The target is a bacterial DUF3990 domain-containing protein: MYSNLPNFVLGFHGCDKAVAERILLHEDKMRSSDNDYDWLGPGIYFWENNPQRAIDYAQMLRDYPNRSRKPIIEPASLGAIIDLGHCLNLLEQSSLDVLRRGYEILKIKLNNLNTPMPENKYGFGNESKDLLRRYLDCAVIQAVHEYNKETGQKPYDSVRGVFFEGRDLYPGAGFKEKNHIQICVINPNCIKGYFKPTEPIEGFDIP

The starting binder is a nanobody, numbered sequentially like the target: QVQLQESGGGLVQPGGSLRLSCAASGTIVFMNTMGWYRQAPGKERELVASITLLGITKYAESVEGRFTISRDNVKNTLYLQMNSLKPEDTAMYYCRDERRGSWGQGTQVTVSS

This is the structural model for those sequences.
């Protein structure tokens, strides 16, 4: 049984090229997402091993500028080397059990306060089938963090999960068109460095 | 984009009571740690009370037992009930969204004969 296994992964963030360049030069910092519907809670968000998904997101924000705080002129993907640290990894049963217990704690506490549970909501518009606004899941994640703080348990450095997004990949599929893994970095020291992906070298296979 | 607006301050005699309100937009008060701070003239701004998602409260020692922090989910509003007010409680009172670090404009509380 490992007590502390290194968990280096590559994360990708979609942003404006100028922003990515300033971060690479240590002249700017990655921003935390702090929406009440962020499904893995507050933190710095990355797509794991998926630079194209990050670029696609940046392009969407350019095409719909009222959904971003700053304009995106040239969509880019910024790479990050991430040590997950103590990770609430929602691909693991023990982490799912922690999350389930966090839900029960939140439910009891809010019931005692005569406050209804937050609800997850579908995305924007009547035609979206994606559960994009995750108020409940955000609150449950935050309840886990608060419980650990109040009971003196080791805080999580990161949260990692699979997002099922889009239509069925084919009729009757259990796979979705835009499935991806996201990483929410809570402890900024998880980020060991940033990089700009290199272009493939002609004449070699891409592994 | 978080906007916090305090109200309910005023002049009150020692031993009196006031209830401060903080109307919020751009944040869901029940989902975030929220705080009340105060700043007396010539002093640093200090935490008075805070409340977390799970309803865990903290109070400055000087106000414990006299002040109560609470929330209203329907109005998305944070409250500070202040009882047994003392001249030492005279200050500008501020509401804060602790997660985002956003401040309100403040409301003056003056406790004087």
């Amino acid at each position: 049984m490992y007590s502390n296994l290194p968990n280096f992964v590559l994360g990708f963030h979609g942003c404006d090229k100028a922003v990515a360049e300033r971060i690479l030069l240590h002249e700017d910092k990655m921003r935390s997402s702090d929406n009440d519907y962020d499904w893995l809670g507050p933190g710095i968000y990355f797509w794991e091993n998926n630079p194209q998904r990050a670029i696609d997101y940046a392009q969407m924000l350019r095409d719909y500028p009222n959904r971003s705080r700053k304009p995106i002129i040239e969509p880019a993907s910024l790479g990050a080397i991430i040590d997950l640290g103590h990770c609430l990894n929602l691909l693991e049963q023990s982490s799912l059990d922690v999350l389930r217990r966090g839900y029960e704690i939140l439910k009891i506490k809010l019931n005692n306060l005569n406050t209804p549970m937050p609800e997850n909501k579908y995305g924007f518009g009547n035609e979206s089938k994606d559960l994009l606004r995750r108020y409940l899941d955000c609150a449950v994640i935050q309840a886990v963090h608060e419980y650990n703080k109040e009971t003196g348990q080791k805080p999580y450095d990161s949260v990692r999960g699979v997002f099922f997004e889009g239509r069925d990949l084919y009729p009757g599929a259990g796979f979705k068109e835009k499935n991806h893994i996201q990483i929410c970095v809570i402890n900024p020291n998880c980020i060991k460095g940033y990089f700009k992906p290199t272009e493939p070298i002609e004449g070699f296979d891409i592994p | 984009q978080v906007q916090l607006q305090e109200s309910g301050g005023g002049l009150v005699q020692p031993g009196g009571s006031l209830r401060l309100s903080c109307a919020a937009s751009g944040t869901i008060v029940f989902m975030n740690t929220m705080g009340w701070y105060r700043q007396a003239p010539g002093k640093e701004r200090e935490l008075v009370a805070s409340i977390t998602l799970l309803g865990i409260t903290k109070y400055a020692e000087s106000v414990e037992g006299r002040f109560t922090i609470s929330r209203d989910n329907v109005k998305n509003t944070l409250y500070l009930q202040m009882n047994s007010l003392k001249p030492e409680d005279t200050a500008m009172y501020y509401c804060r969204d602790e997660r985002r670090g956003s401040w309100g404009q403040g409301t003056q509380v003056t406790v004087s004969s």

All structures and outcomes described here are computed predictions that have not been verified by measurement.

The first round changes binder leucine 53 to proline, leucine 54 to phenylalanine and isoleucine 56 to proline. The original CDR2 residues rest on the target's helices: both leucines on Leu106 and Ala143, and Ile56 on Glu146 and Glu150. Here the changes sharply lower predicted binding. No reliable pose emerges, possibly because the prolines distort the loop.

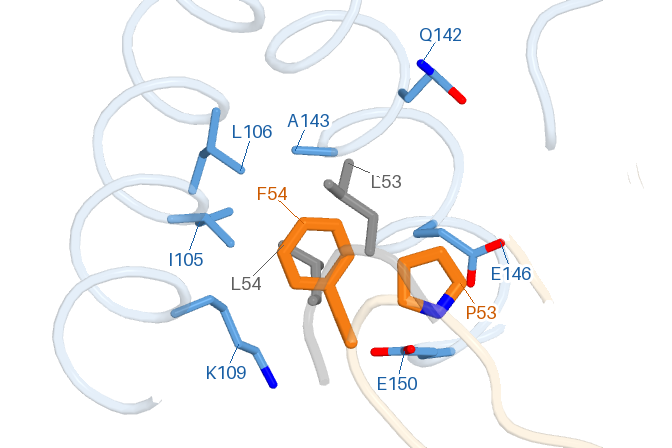
Leucine 54 to phenylalanine and leucine 53 to proline (old side chains gray, new orange) near target Leu106, Ala143 and Glu146 (blue). Each close-up shows one of several predicted models, with close polar atoms joined by dashes; only those that persist from model to model count as bonds in the text.

Round two changes threonine 27 to isoleucine in CDR1, where the threonine grazes target Asp36. The predicted effect on binding is an improvement, and the change is kept. Ile27 also only grazes Asp36, so its own contacts do not explain the gain. Elsewhere, binder Arg99 gains a hydrogen bond to target Gln142, and binder Ile56 leaves target Glu146.

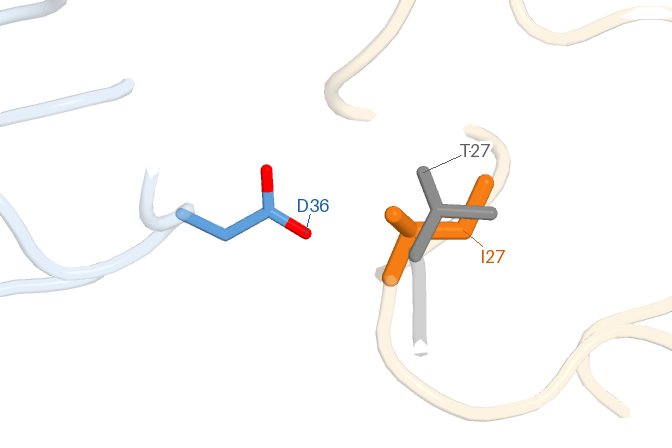
Threonine 27 to isoleucine beside target Asp36.

In CDR3, arginine 100 to tyrosine replaces a residue that forms salt bridges with target Asp34 and Asp36. This greatly weakens modelled binding. The nanobody cannot be placed reliably, probably because this acidic loop needs a positive partner.

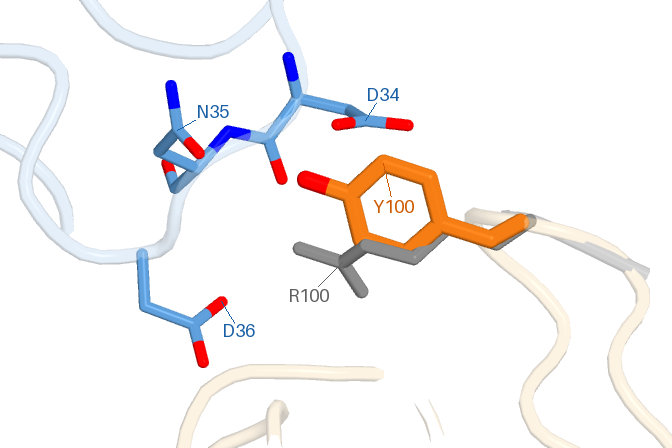
Arginine 100 to tyrosine, overlaid on the earlier pose, near target Asp34 and Asp36.

Round four changes isoleucine 28 to leucine and phenylalanine 30 to isoleucine in CDR1, and glycine 55 to threonine in CDR2. Ile28 touches target Asp36 and Tyr135, Phe30 touches target Leu110, Thr115 and Pro118, and Gly55 skims target Leu113. Here the changes raise predicted binding, and all three are carried forward. Leu28 holds Asp36 only by a backbone hydrogen bond, Ile30 gives up Leu110, and Thr55 settles against target Lys109 and Leu113. Binder Leu54 also reaches target Tyr147. The added helix contacts may help, though this round isolates no single change.

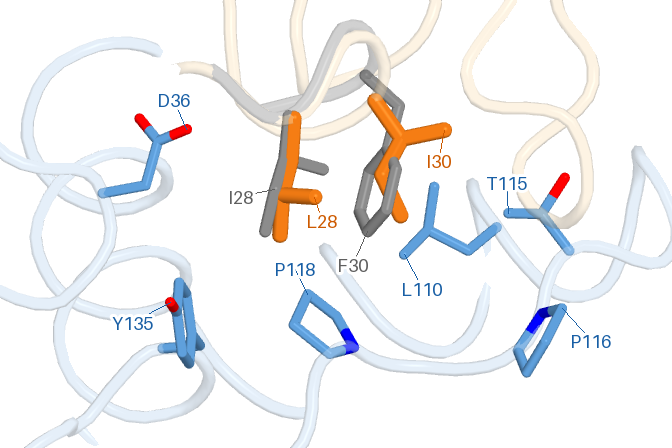
Phenylalanine 30 to isoleucine and isoleucine 28 to leucine near target Thr115, Pro118 and Tyr135.

Next come methionine 31 to phenylalanine, leucine 54 to phenylalanine and threonine 55 to asparagine. Met31, in CDR1, nestles among target Asp36, Pro118, Tyr135, Cys138 and Ala139, while the other two share target Lys109. Against the best design so far, the effect on computed binding is a large reduction. No dependable pose results, perhaps because the rings crowd the interface.

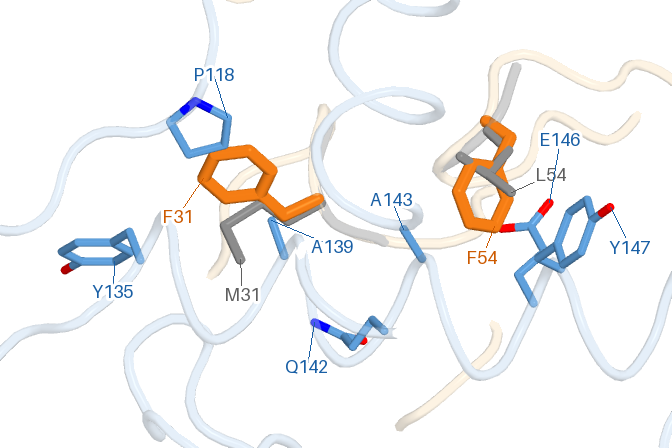
Leucine 54 and methionine 31 to phenylalanine, overlaid on the earlier pose, near target Tyr135 and Ala143.

Round six makes methionine 31 to phenylalanine alone, in that same niche. The change severely weakens predicted binding. Phe31 touches target Leu110 and Pro118 but loses Asp36, Tyr135, Cys138 and Ala139, suggesting that a rigid ring cannot follow the flexible methionine into the site.

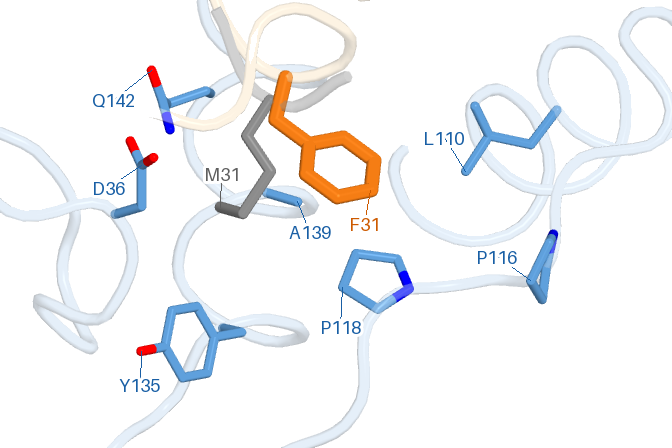
Methionine 31 to phenylalanine near target Leu110, Pro118 and Tyr135.

Round seven changes leucine 28 to tyrosine, methionine 31 to tyrosine and asparagine 32 to histidine, replacing CDR1 residues that all contact target Asp36. Here the changes greatly lower expected binding. His32 keeps a hydrogen bond to Asp36, but neither tyrosine retains target Tyr135, and binder Arg100 loses its salt bridge to Asp36. A ring at position 31 again appears to fit poorly, though the other changes may contribute.

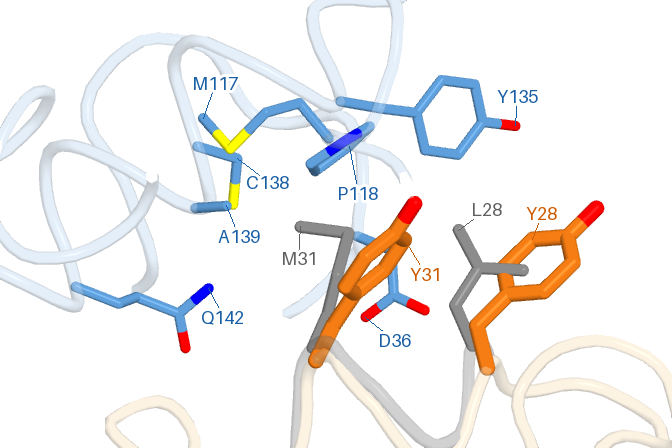
Methionine 31 and leucine 28 to tyrosine near target Asp36, Pro118 and Tyr135.

Round eight changes leucine 53 to aspartate, leucine 54 to phenylalanine and isoleucine 56 to proline. The leucines cover a target patch including Ile105, Leu106, Ala139 and Ala143, and Ile56 meets target Glu150. The modelled effect on binding is a steep reduction, with no trustworthy pose. Burying a charge on this nonpolar patch is one plausible cost.

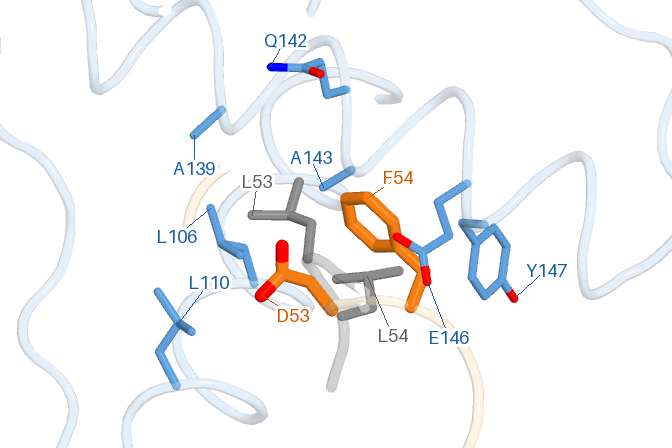
Leucine 54 to phenylalanine and leucine 53 to aspartate, overlaid on the earlier pose, near target Leu106 and Ala143.

Threonine 55 to serine then removes a methyl group from the binder residue lying against target Lys109 and Leu113. This markedly weakens predicted binding. Ser55 loses Lys109 and only brushes Leu113, so the methyl probably supplies useful packing.

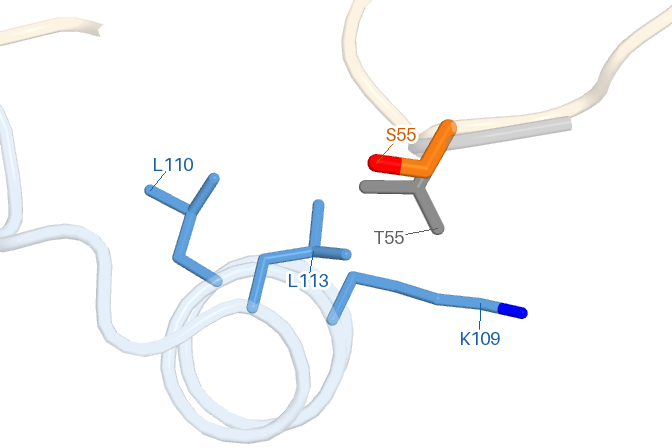
Threonine 55 to serine near target Lys109 and Leu113.

Round ten changes arginine 99 to glycine in CDR3, where the arginine leans on target Pro42 and hydrogen-bonds to target Gln142. Here the change sharply lowers computed binding. The pose becomes uncertain, presumably because glycine offers no side chain and loosens the loop.

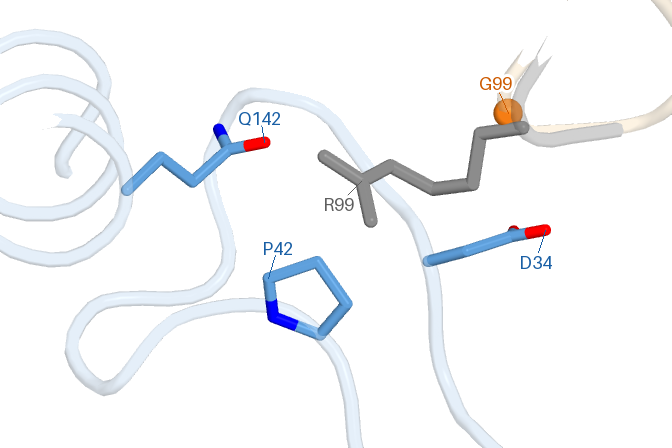
Arginine 99 to glycine, overlaid on the earlier pose, near target Pro42 and Gln142.

In CDR2, threonine 52 to proline replaces a residue that touches and hydrogen-bonds to target Glu146. Against the best design so far, the predicted effect on binding is a large reduction. No reliable placement is found, which may reflect proline's inability to donate a hydrogen bond.

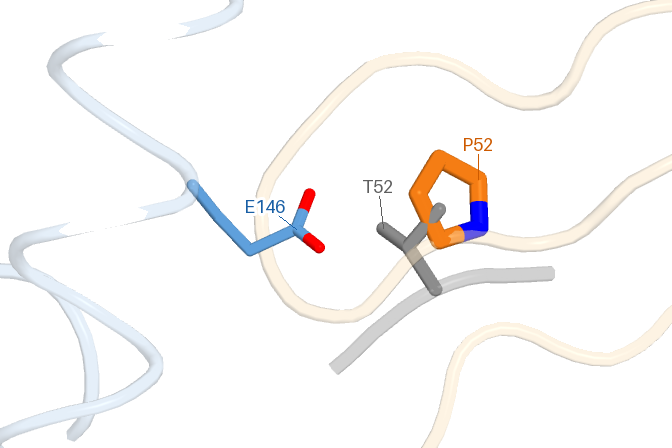
Threonine 52 to proline beside target Glu146.

Round twelve changes isoleucine 30 to histidine, leucine 54 to tryptophan and threonine 55 to isoleucine. Ile30 lies on target Thr115 and Pro118, and the others on the target's helices around Lys109. The combination greatly weakens modelled binding and leaves the pose unresolved. Tryptophan may be too bulky, but its effect is not isolated.

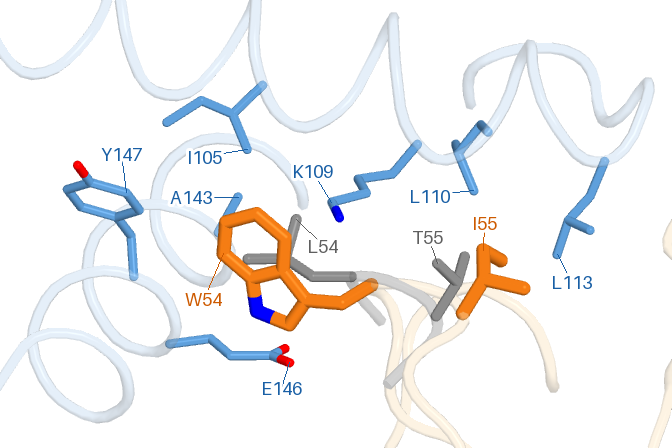
Leucine 54 to tryptophan and threonine 55 to isoleucine, overlaid on the earlier pose, near target Lys109 and Leu113.

Threonine 52 to isoleucine next swaps the hydrogen-bond partner of target Glu146 for a similarly branched, nonpolar residue. Here the change lowers expected binding steeply, again without a credible pose. Both replacements at this position lack the hydroxyl, suggesting that the glutamate needs it.

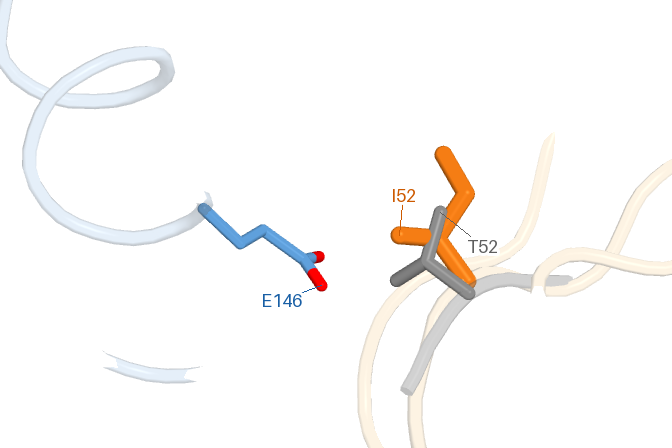
Threonine 52 to isoleucine, overlaid on the earlier pose, beside target Glu146.

Round fourteen changes leucine 54 to methionine, where the leucine touches target Ile105, Leu106, Lys109, Ala143, Glu146 and Tyr147. The effect on predicted binding is roughly neutral, and leucine stays. Met54 loses Lys109 and Tyr147 but retains the rest, including a backbone hydrogen bond to Glu146, so a flexible nonpolar chain of similar size apparently suffices.

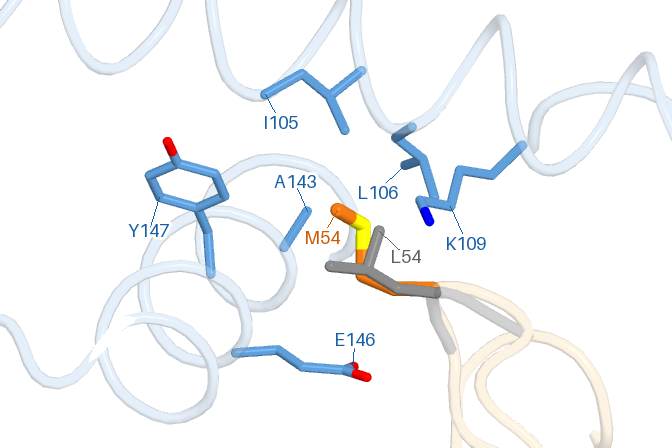
Leucine 54 to methionine near target Ile105, Leu106 and Glu146.

Round fifteen changes leucine 54 to phenylalanine, threonine 55 to leucine and isoleucine 56 to phenylalanine, a stretch contacting target Leu106, Leu113 and Glu150, respectively. These changes severely weaken computed binding. No convincing pose remains, possibly because three enlarged neighbours cannot fit against the helices.

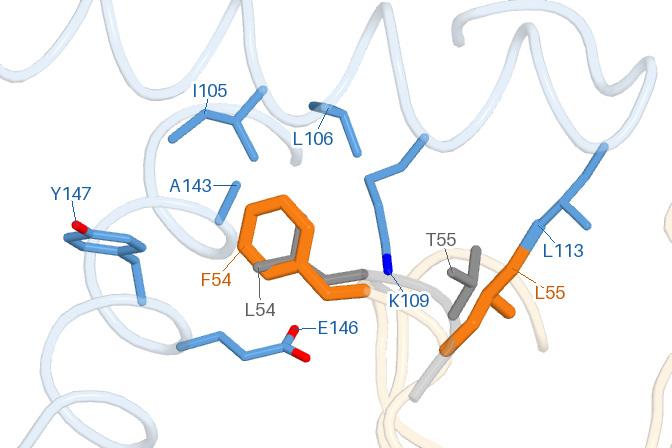
Leucine 54 to phenylalanine and threonine 55 to leucine near target Leu106, Lys109 and Leu113.

The best design overall carries Ile27, Leu28, Ile30 and Thr55 from rounds two and four, and is predicted to bind far better than the start, with a confidently modelled interface: QVQLQESGGGLVQPGGSLRLSCAASGILVIMNTMGWYRQAPGKERELVASITLLTITKYAESVEGRFTISRDNVKNTLYLQMNSLKPEDTAMYYCRDERRGSWGQGTQVTVSS

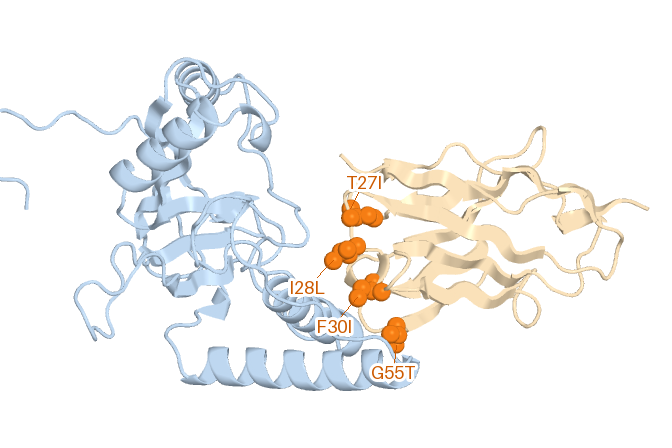
The final complex, with the target pale blue, the binder pale orange and changed side chains as orange spheres.

The predictions favor medium-sized nonpolar side chains against this target's helices: methionine at binder position 31, leucine at 53, and leucine or methionine at 54, with threonine at 55 reaching target Lys109 and Leu113. Isoleucine is favored at 27, while binder Leu28 and Ile30 are supported only in combination with Thr55. The polar anchors to keep are binder Thr52 for target Glu146, binder Arg99 for target Gln142, and binder Arg100 for target Asp34 and Asp36. The predictions argue against removing these anchors, putting a ring at 31 or trimming 55 to serine. Aromatic residues at 54, prolines at 53 or 56 and aspartate at 53 also look unfavorable, although they appear only alongside other changes.